Client: The target is the small ribosomal subunit protein bS6 from a candidate division WOR-3 bacterium, and the binder is a 66-residue minibinder.

Target sequence: MRNYEMVVILDTALADTDRDSLIGKLKNIIEKKGKLQAMEIWGKRELAYEINHRKEGFYVIFNFEAPPETINELKQEIRMNKSYLRELIVRK

Starting binder: QQQQQQEEEMNEKVRAKALAALDYLIPNLSRLEDDGDDGEPDPEYQIYENMYNMNLKIIREELKKQ

This is the structural model for those sequences.
Amino acid sequence: MRNYEMVVILDTALADTDRDSLIGKLKNIIEKKGKLQAMEIWGKRELAYEINHRKEGFYVIFNFEAPPETINELKQEIRMNKSYLRELIVRK
Amino acid sequence: QQQQQQEEEMNEKVRAKALAALDYLIPNLSRLEDDGDDGEPDPEYQIYENMYNMNLKIIREELKKQ
């Protein structure tokens, strides 16, 4: 198990319930074989440059412990949904 | 009061600058990680990672003041 930090920027056009559902999916993937240590909801913030015609993004930061296969599952989930404007996973 | 208002404006500019830096760092770090994912040590990645960590810390500290 290794420590990771994940930053996701979500599309602000999402309804609150849809956004919460996506966040929940990411939490479930982490908790399947790992442990969520912290989640920071920074909320809607102005972007430095437009992404997919959006000037704002919804920032969520996850700090978690997980085996490497969890990282592949997270990347797969994020790649499949265009509502994720950006993602980054950093090993801590 | 005027110094406190000027300090708050400076803090807001620092936070906005850190967020902007983060926005530029994210795709660069993600791209470098993909290119060197098979355990390649990359000094450029470490530089960007250090900048990422620094800006994230700034944003966290500023959000705690709210």

What is the site like?

Consultant: It is mostly a face of beta strands, where the target's Val7, Trp42, Leu88 and Val90 lie among charged residues, with the Leu47 to Tyr49 loop and helical Lys75 alongside. All structures and binding outcomes here are computed, not measured. Each design is compared with the baseline, the best so far.

Client: Does Asp23 to Lys, in the binder's first helix, push affinity up or down?

Consultant: Far down, by prediction. Asp23 hydrogen-bonds to the target's Ala48 backbone and Tyr59, while its own backbone bonds to target Tyr49. With lysine, no reliable binding arrangement emerges. A long, positive side chain probably cannot replace a short hydrogen-bond acceptor here.

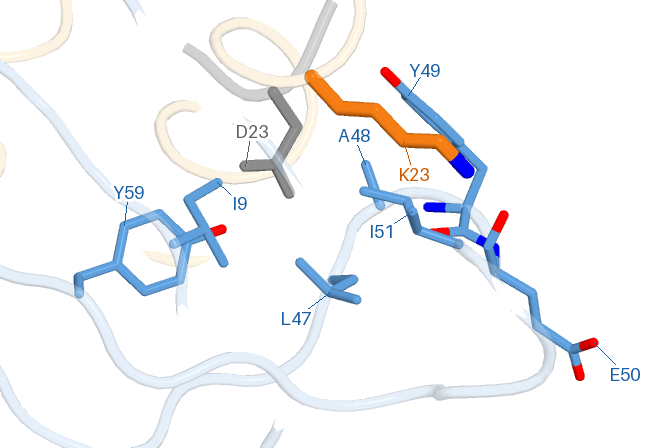
Asp23 to Lys, overlaid on the earlier pose near target Ala48, Tyr49 and Tyr59, with the old side chain gray, the new one orange and target residues blue. These views use one predicted model apiece and draw its polar contacts as dashes; the text follows the consensus of the predictions, so the two can differ.

Client: How would you describe the impact of Glu49 to Tyr, in the second helix?

Consultant: Positive, the prediction says. Both residues lie against the target's Val90, but tyrosine adds a hydrogen bond to the backbone of target Arg91. Its ring may also suit valine better than a charged group does. This becomes the baseline.

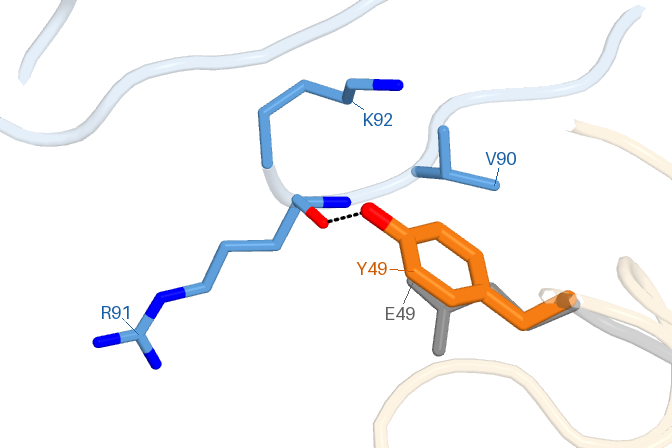
Glu49 to Tyr beside target Val90, Arg91 and Lys92.

Client: Compared with that baseline, does Leu19 to Met with Leu56 to Met improve binding?

Consultant: Yes, predicted binding improves, and both are kept. In the first helix, Met19 retains leucine's contacts with the target's Trp42, Arg45 and Tyr59. In the second, Met56 stays on Trp42 and also reaches target Ile61. Flexible methionines may fit this surface more closely, though neither can be credited separately.

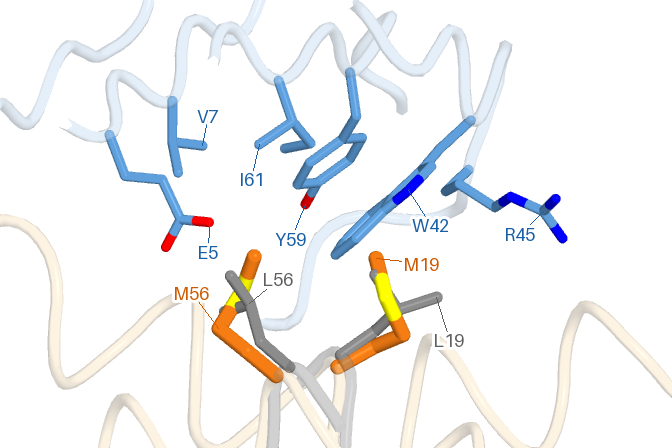
Leu19 to Met and Leu56 to Met, with target Trp42, Arg45, Tyr59 and Ile61.

Client: Which way does Arg15 to Leu, in the first helix, move affinity?

Consultant: Up, as modelled. Arg15 sits close to the target's Arg45, positive against positive. Leucine only grazes that residue, so the gain probably comes from relieving repulsion. Leu15 joins the baseline.

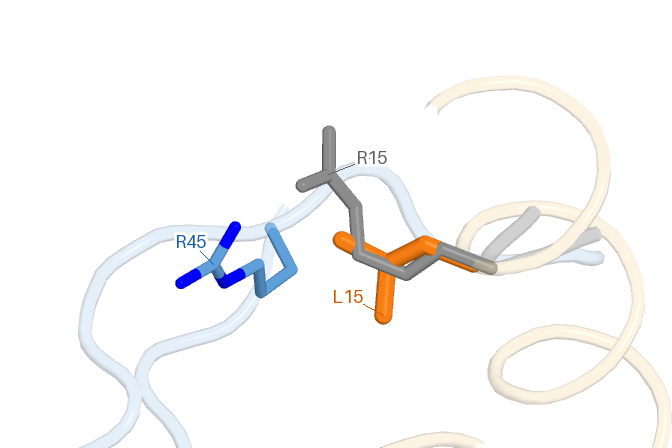
Arg15 to Leu near target Arg45.

Client: What is the impact of Tyr52 to Phe, in the second helix?

Consultant: Negligible, most likely, so the baseline stands. Phenylalanine loses the hydrogen bond to the target's Glu5 but still rests against Glu5, Val7, Leu88 and Val90. The predictions suggest the hydroxyl is dispensable while the ring covers this patch.

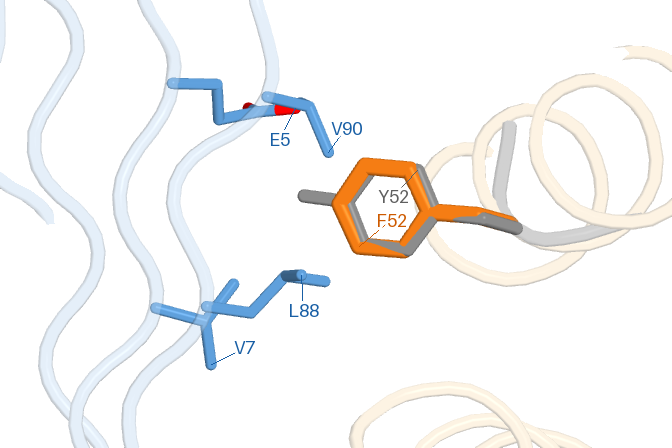
Tyr52 to Phe among target Glu5, Val7, Leu88 and Val90.

Client: Does pairing Ser30 to Ile with Tyr52 to Phe improve on the baseline?

Consultant: No, predicted binding is on a par. In the first helix, isoleucine merely brushes the target's Glu87 and Leu88, as serine does, so it probably buries little. Phe52 again gives up the Glu5 bond, and binder Met56 picks up target Val7 without evident benefit.

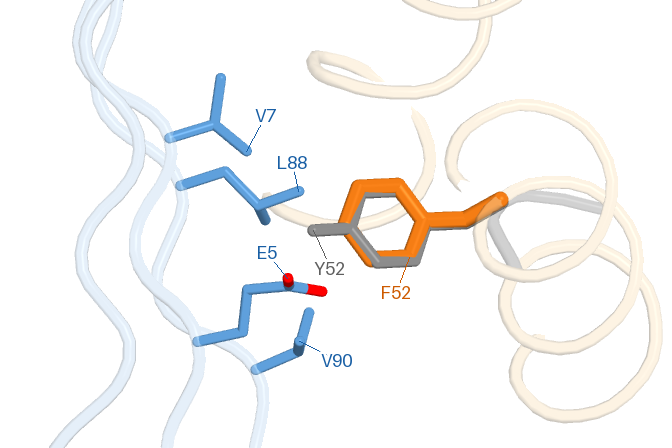
Tyr52 to Phe in the paired design, with target Glu5, Val7, Leu88 and Val90.

Client: Does Ile26 to Tyr, in the first helix, send affinity up or down?

Consultant: Sharply down, in the prediction. Tyrosine keeps isoleucine's contacts with the target's Arg86 and Leu88 and adds Ile9, but binder Tyr49 loses its bond to target Arg91. The larger ring may shift how the binder sits, so an extra contact need not mean a better fit.

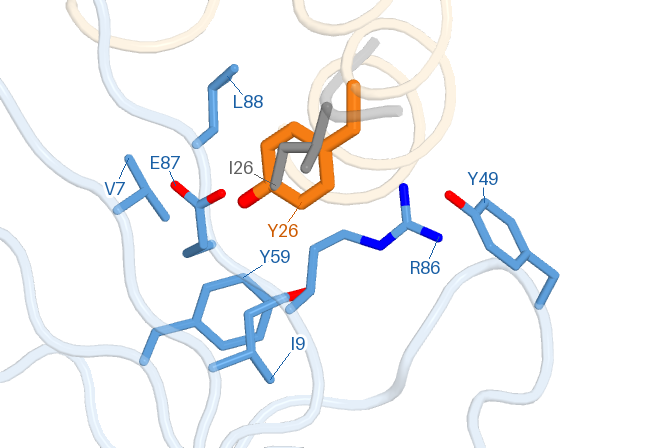
Ile26 to Tyr near target Ile9, Arg86 and Leu88.

Client: How would you describe the effect of Ala20 to Val, also in the first helix?

Consultant: Negligible, by prediction. Alanine hardly reaches the target's Ala48, whereas valine settles against it. That small hydrophobic contact seems too little to matter.

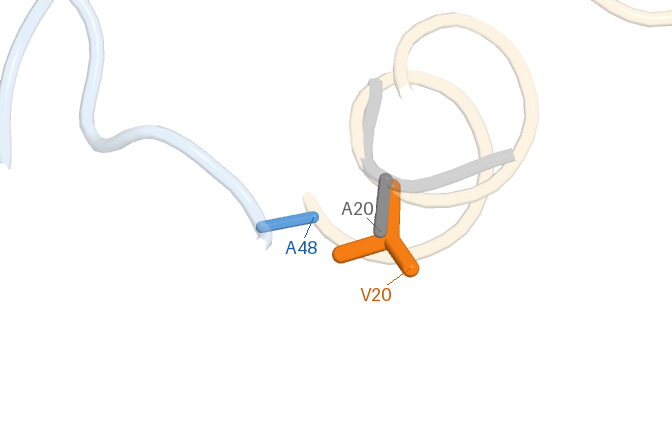
Ala20 to Val beside target Ala48.

Client: Does Ala20 to Phe bind better than the baseline?

Consultant: No, it is expected to bind about equally. The ring extends across the target's Glu46, Leu47 and Ala48. Given the valine result, this looks like an edge position that accepts bulk without rewarding it, and alanine stays.

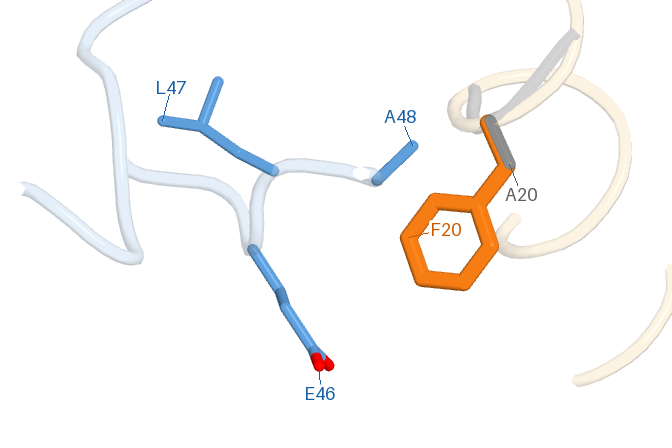
Ala20 to Phe alongside target Glu46, Leu47 and Ala48.

Client: Does Glu33 to Gln, in the first helix, raise or lower affinity?

Consultant: Neither, it seems from the prediction. The salt bridge to the target's Lys75 disappears, leaving glutamine in faint contact with Lys75 and Ile89. That charge pair may contribute little, as is common where water competes for both partners.

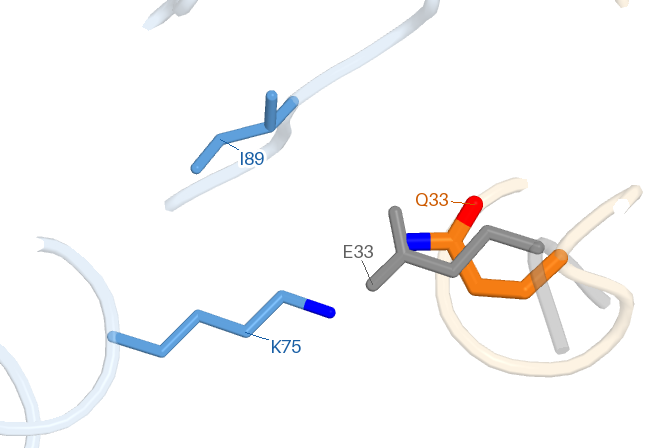
Glu33 to Gln near target Lys75 and Ile89.

Client: What impact does Gln66 to Trp have, at the binder's tail?

Consultant: Negative, as modelled. Glutamine skims the target's Arg45, while tryptophan finds no lasting partner. It leaves a large hydrophobic group unused, but the contacts do not really explain the decline.

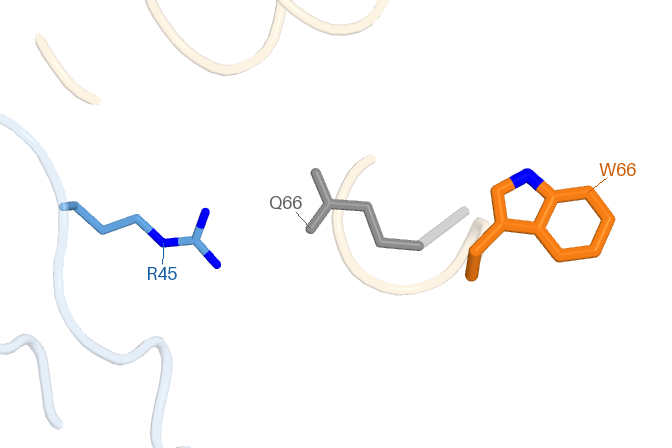
Gln66 to Trp, with target Arg45.

Client: Is binding improved by Tyr52 to Phe together with Glu62 to Leu?

Consultant: No, the prediction is level with the baseline. Position 62, in the second helix, has no persistent contact with the target as either residue. Phe52 keeps its packing without the Glu5 bond, and binder Leu22 gains target Tyr59, to no clear advantage.

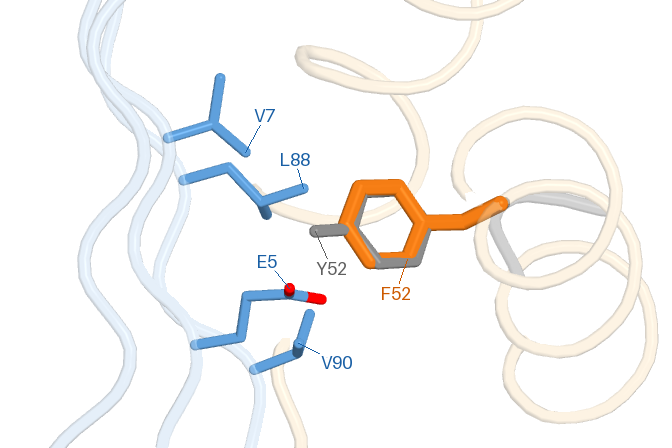
Tyr52 to Phe in this pairing, amid target Glu5, Val7, Leu88 and Val90.

Client: Do Glu33 to Leu and Met56 to Ser push affinity up or down?

Consultant: Far down, as computed. Leu33 loses the salt bridge to target Lys75 and only brushes Ile89. Ser56 abandons target Ile61 and scarcely reaches Trp42. Binder Arg60 gains contact with Trp42, but binder Tyr52 loses target Val90 and binder Asn53 loses its bond to target Lys92. Since Gln33 does without the salt bridge, I suspect the gap left by serine, though the pair does not isolate it.

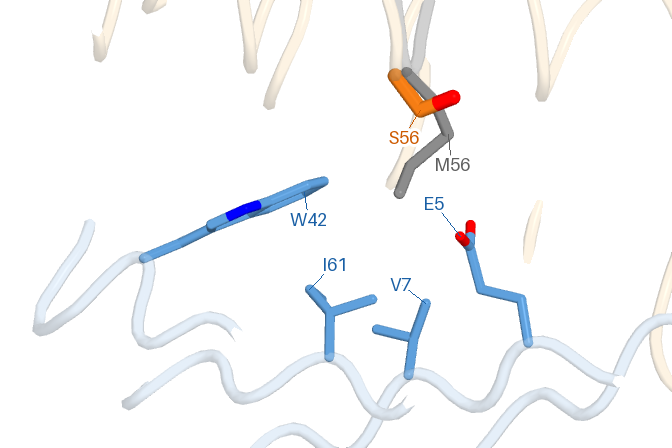
Met56 to Ser near target Trp42 and Ile61.

Client: How would you describe the impact of Asp23 to Glu with Ile59 to Phe?

Consultant: Strongly negative, by prediction. Glu23 bonds to the backbone of the target's Ala48 and Tyr49 and touches Leu47, but loses the Tyr59 bond. Phe59, in the second helix, adds target Arg45 to its Trp42 contact. Binder Met19 loses Trp42, and binder Tyr24 loses target Ala48 and Tyr49, while binder Gly36 gains a backbone bond to target Arg91. Either larger side chain could be unsettling a close fit.

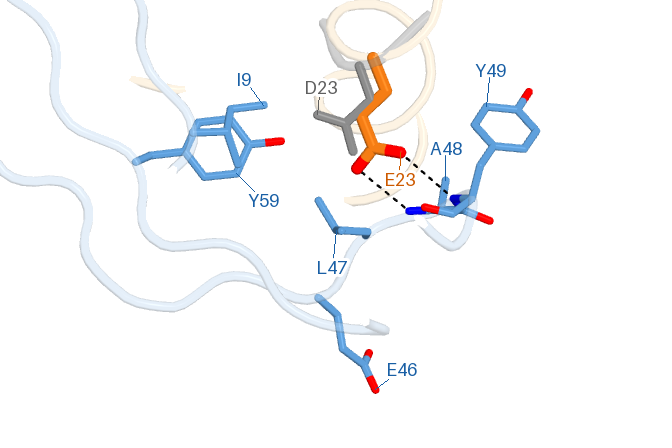
Asp23 to Glu beside target Leu47, Ala48, Tyr49 and Tyr59.

Client: Against the baseline, does Tyr24 to Ser with Glu33 to Tyr improve binding?

Consultant: No, predicted binding declines. In the first helix, Tyr24 covers the target's Ala48 and Tyr49, whereas serine just grazes the latter. Tyr33 trades the salt bridge for glancing contacts with target Tyr4, Ile71, Lys75 and Ile89. New bonds from binder Asp35 to target Arg2 and Tyr4 do not compensate. Losing the ring at 24 is a plausible cause, but either substitution could contribute.

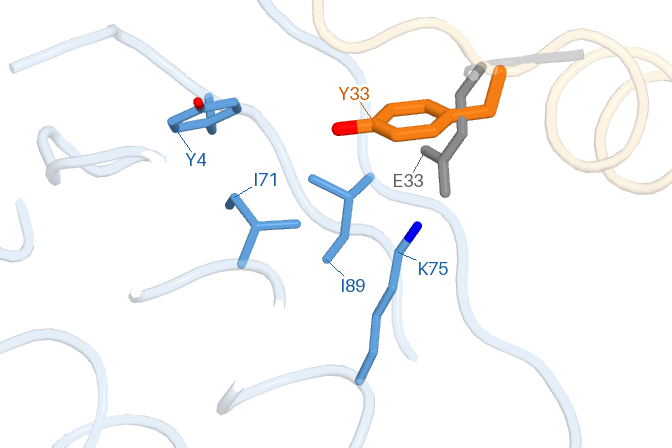
Glu33 to Tyr near target Tyr4, Ile71, Lys75 and Ile89.

Client: Which way does Ala16 to Lys, in the first helix, take affinity?

Consultant: Neither direction, as modelled. Alanine makes no consistent contact, and lysine forms a salt bridge with the target's Glu46. The attraction may only repay the cost of restraining lysine and displacing water.

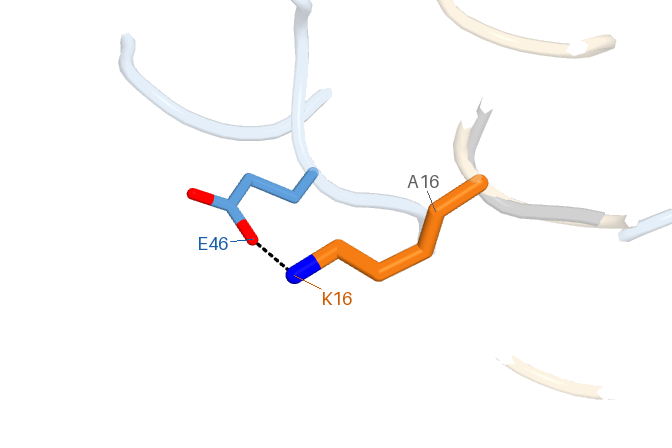
Ala16 to Lys near target Glu46.

Client: What is the effect of Ser30 to Asp with Asn53 to Gln?

Consultant: Negligible, the prediction suggests. Asp30 turns a faint contact into a close approach of like charges with the target's Glu87. In the second helix, Gln53 loses asparagine's hydrogen bond to target Lys92. Both sound costly, so these polar interactions probably carry little weight.

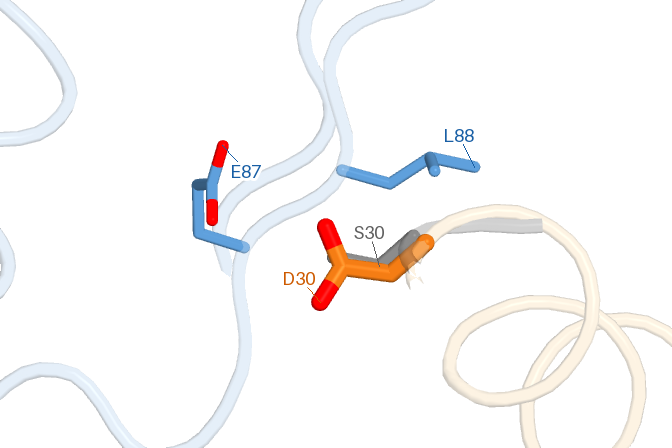
Ser30 to Asp beside target Glu87 and Leu88.

Client: Does the binder's Tyr49 to Leu improve on the baseline?

Consultant: No, expected binding is on a par, and tyrosine stays. Leucine keeps the contact with the target's Val90 but cannot bond to the Arg91 backbone. Tyrosine's advantage over glutamate therefore probably comes from placing an uncharged, hydrophobic group on Val90, more than from that bond.

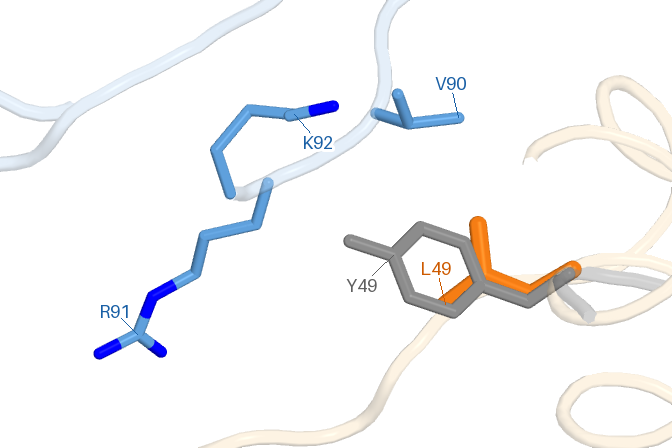
Tyr49 to Leu beside target Val90, Arg91 and Lys92.

Client: Does Leu29 to Ala, in the first helix, push affinity up or down?

Consultant: Down, by prediction. Alanine still meets the target's Leu88, but has less surface to offer. Binder Tyr49 loses its bond to target Arg91, while binder Leu32 gains target Val90 and binder Asp38 forms a salt bridge with Arg91. That rearrangement suggests leucine's bulk helps seat the helix.

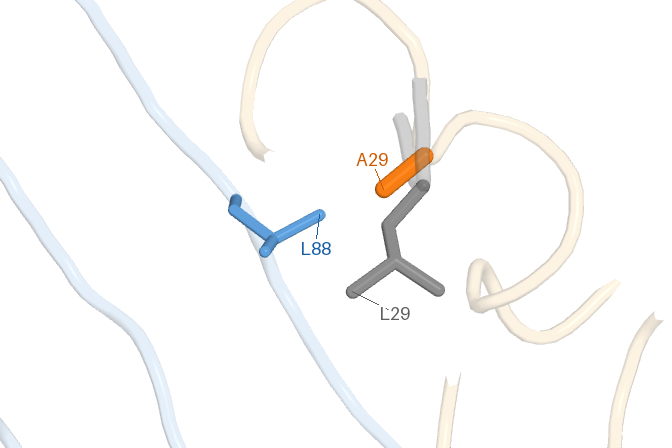
Leu29 to Ala beside target Leu88.

Client: Which design comes out best overall?

Consultant: The one combining Arg15 to Leu, Leu19 to Met, Glu49 to Tyr and Leu56 to Met. It is predicted to bind far better than the start, with a confidently modelled interface.

Its sequence: QQQQQQEEEMNEKVLAKAMAALDYLIPNLSRLEDDGDDGEPDPEYQIYYNMYNMNMKIIREELKKQ

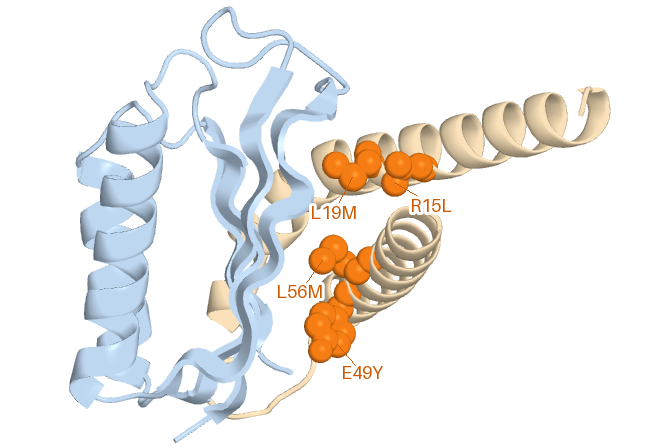
The final complex, with the target pale blue, the binder pale orange and side chains that differ from the start as orange spheres.

Client: So what does this target want from a binder?

Consultant: The predictions favor closely fitted hydrophobic cover of its strands. The binder's Met19, Leu22, Met56, Ile59 and Leu63 surround target Trp42. Binder Ile26, Leu29 and an aromatic ring at 52 cover target Leu88, and position 49 takes tyrosine or leucine against target Val90. At the target's loop, they favor keeping the binder's short, hydrogen-bonding Asp23 and probably the ring of Tyr24. Binder Arg60 pairs with target Glu5 and Glu40, though no substitution tests its value. Position 15 does better as leucine than as arginine facing target Arg45.

They argue against lysine at binder position 23, tyrosine at 26, alanine at 29 and tryptophan at 66. Paired substitutions also counsel caution about shrinking 24 or 56 and enlarging 23 or 59. Extra bulk at 20 and salt bridges from 16 or 33 make little predicted difference, so the fit of the hydrophobic contacts and the loop's hydrogen bonds come first.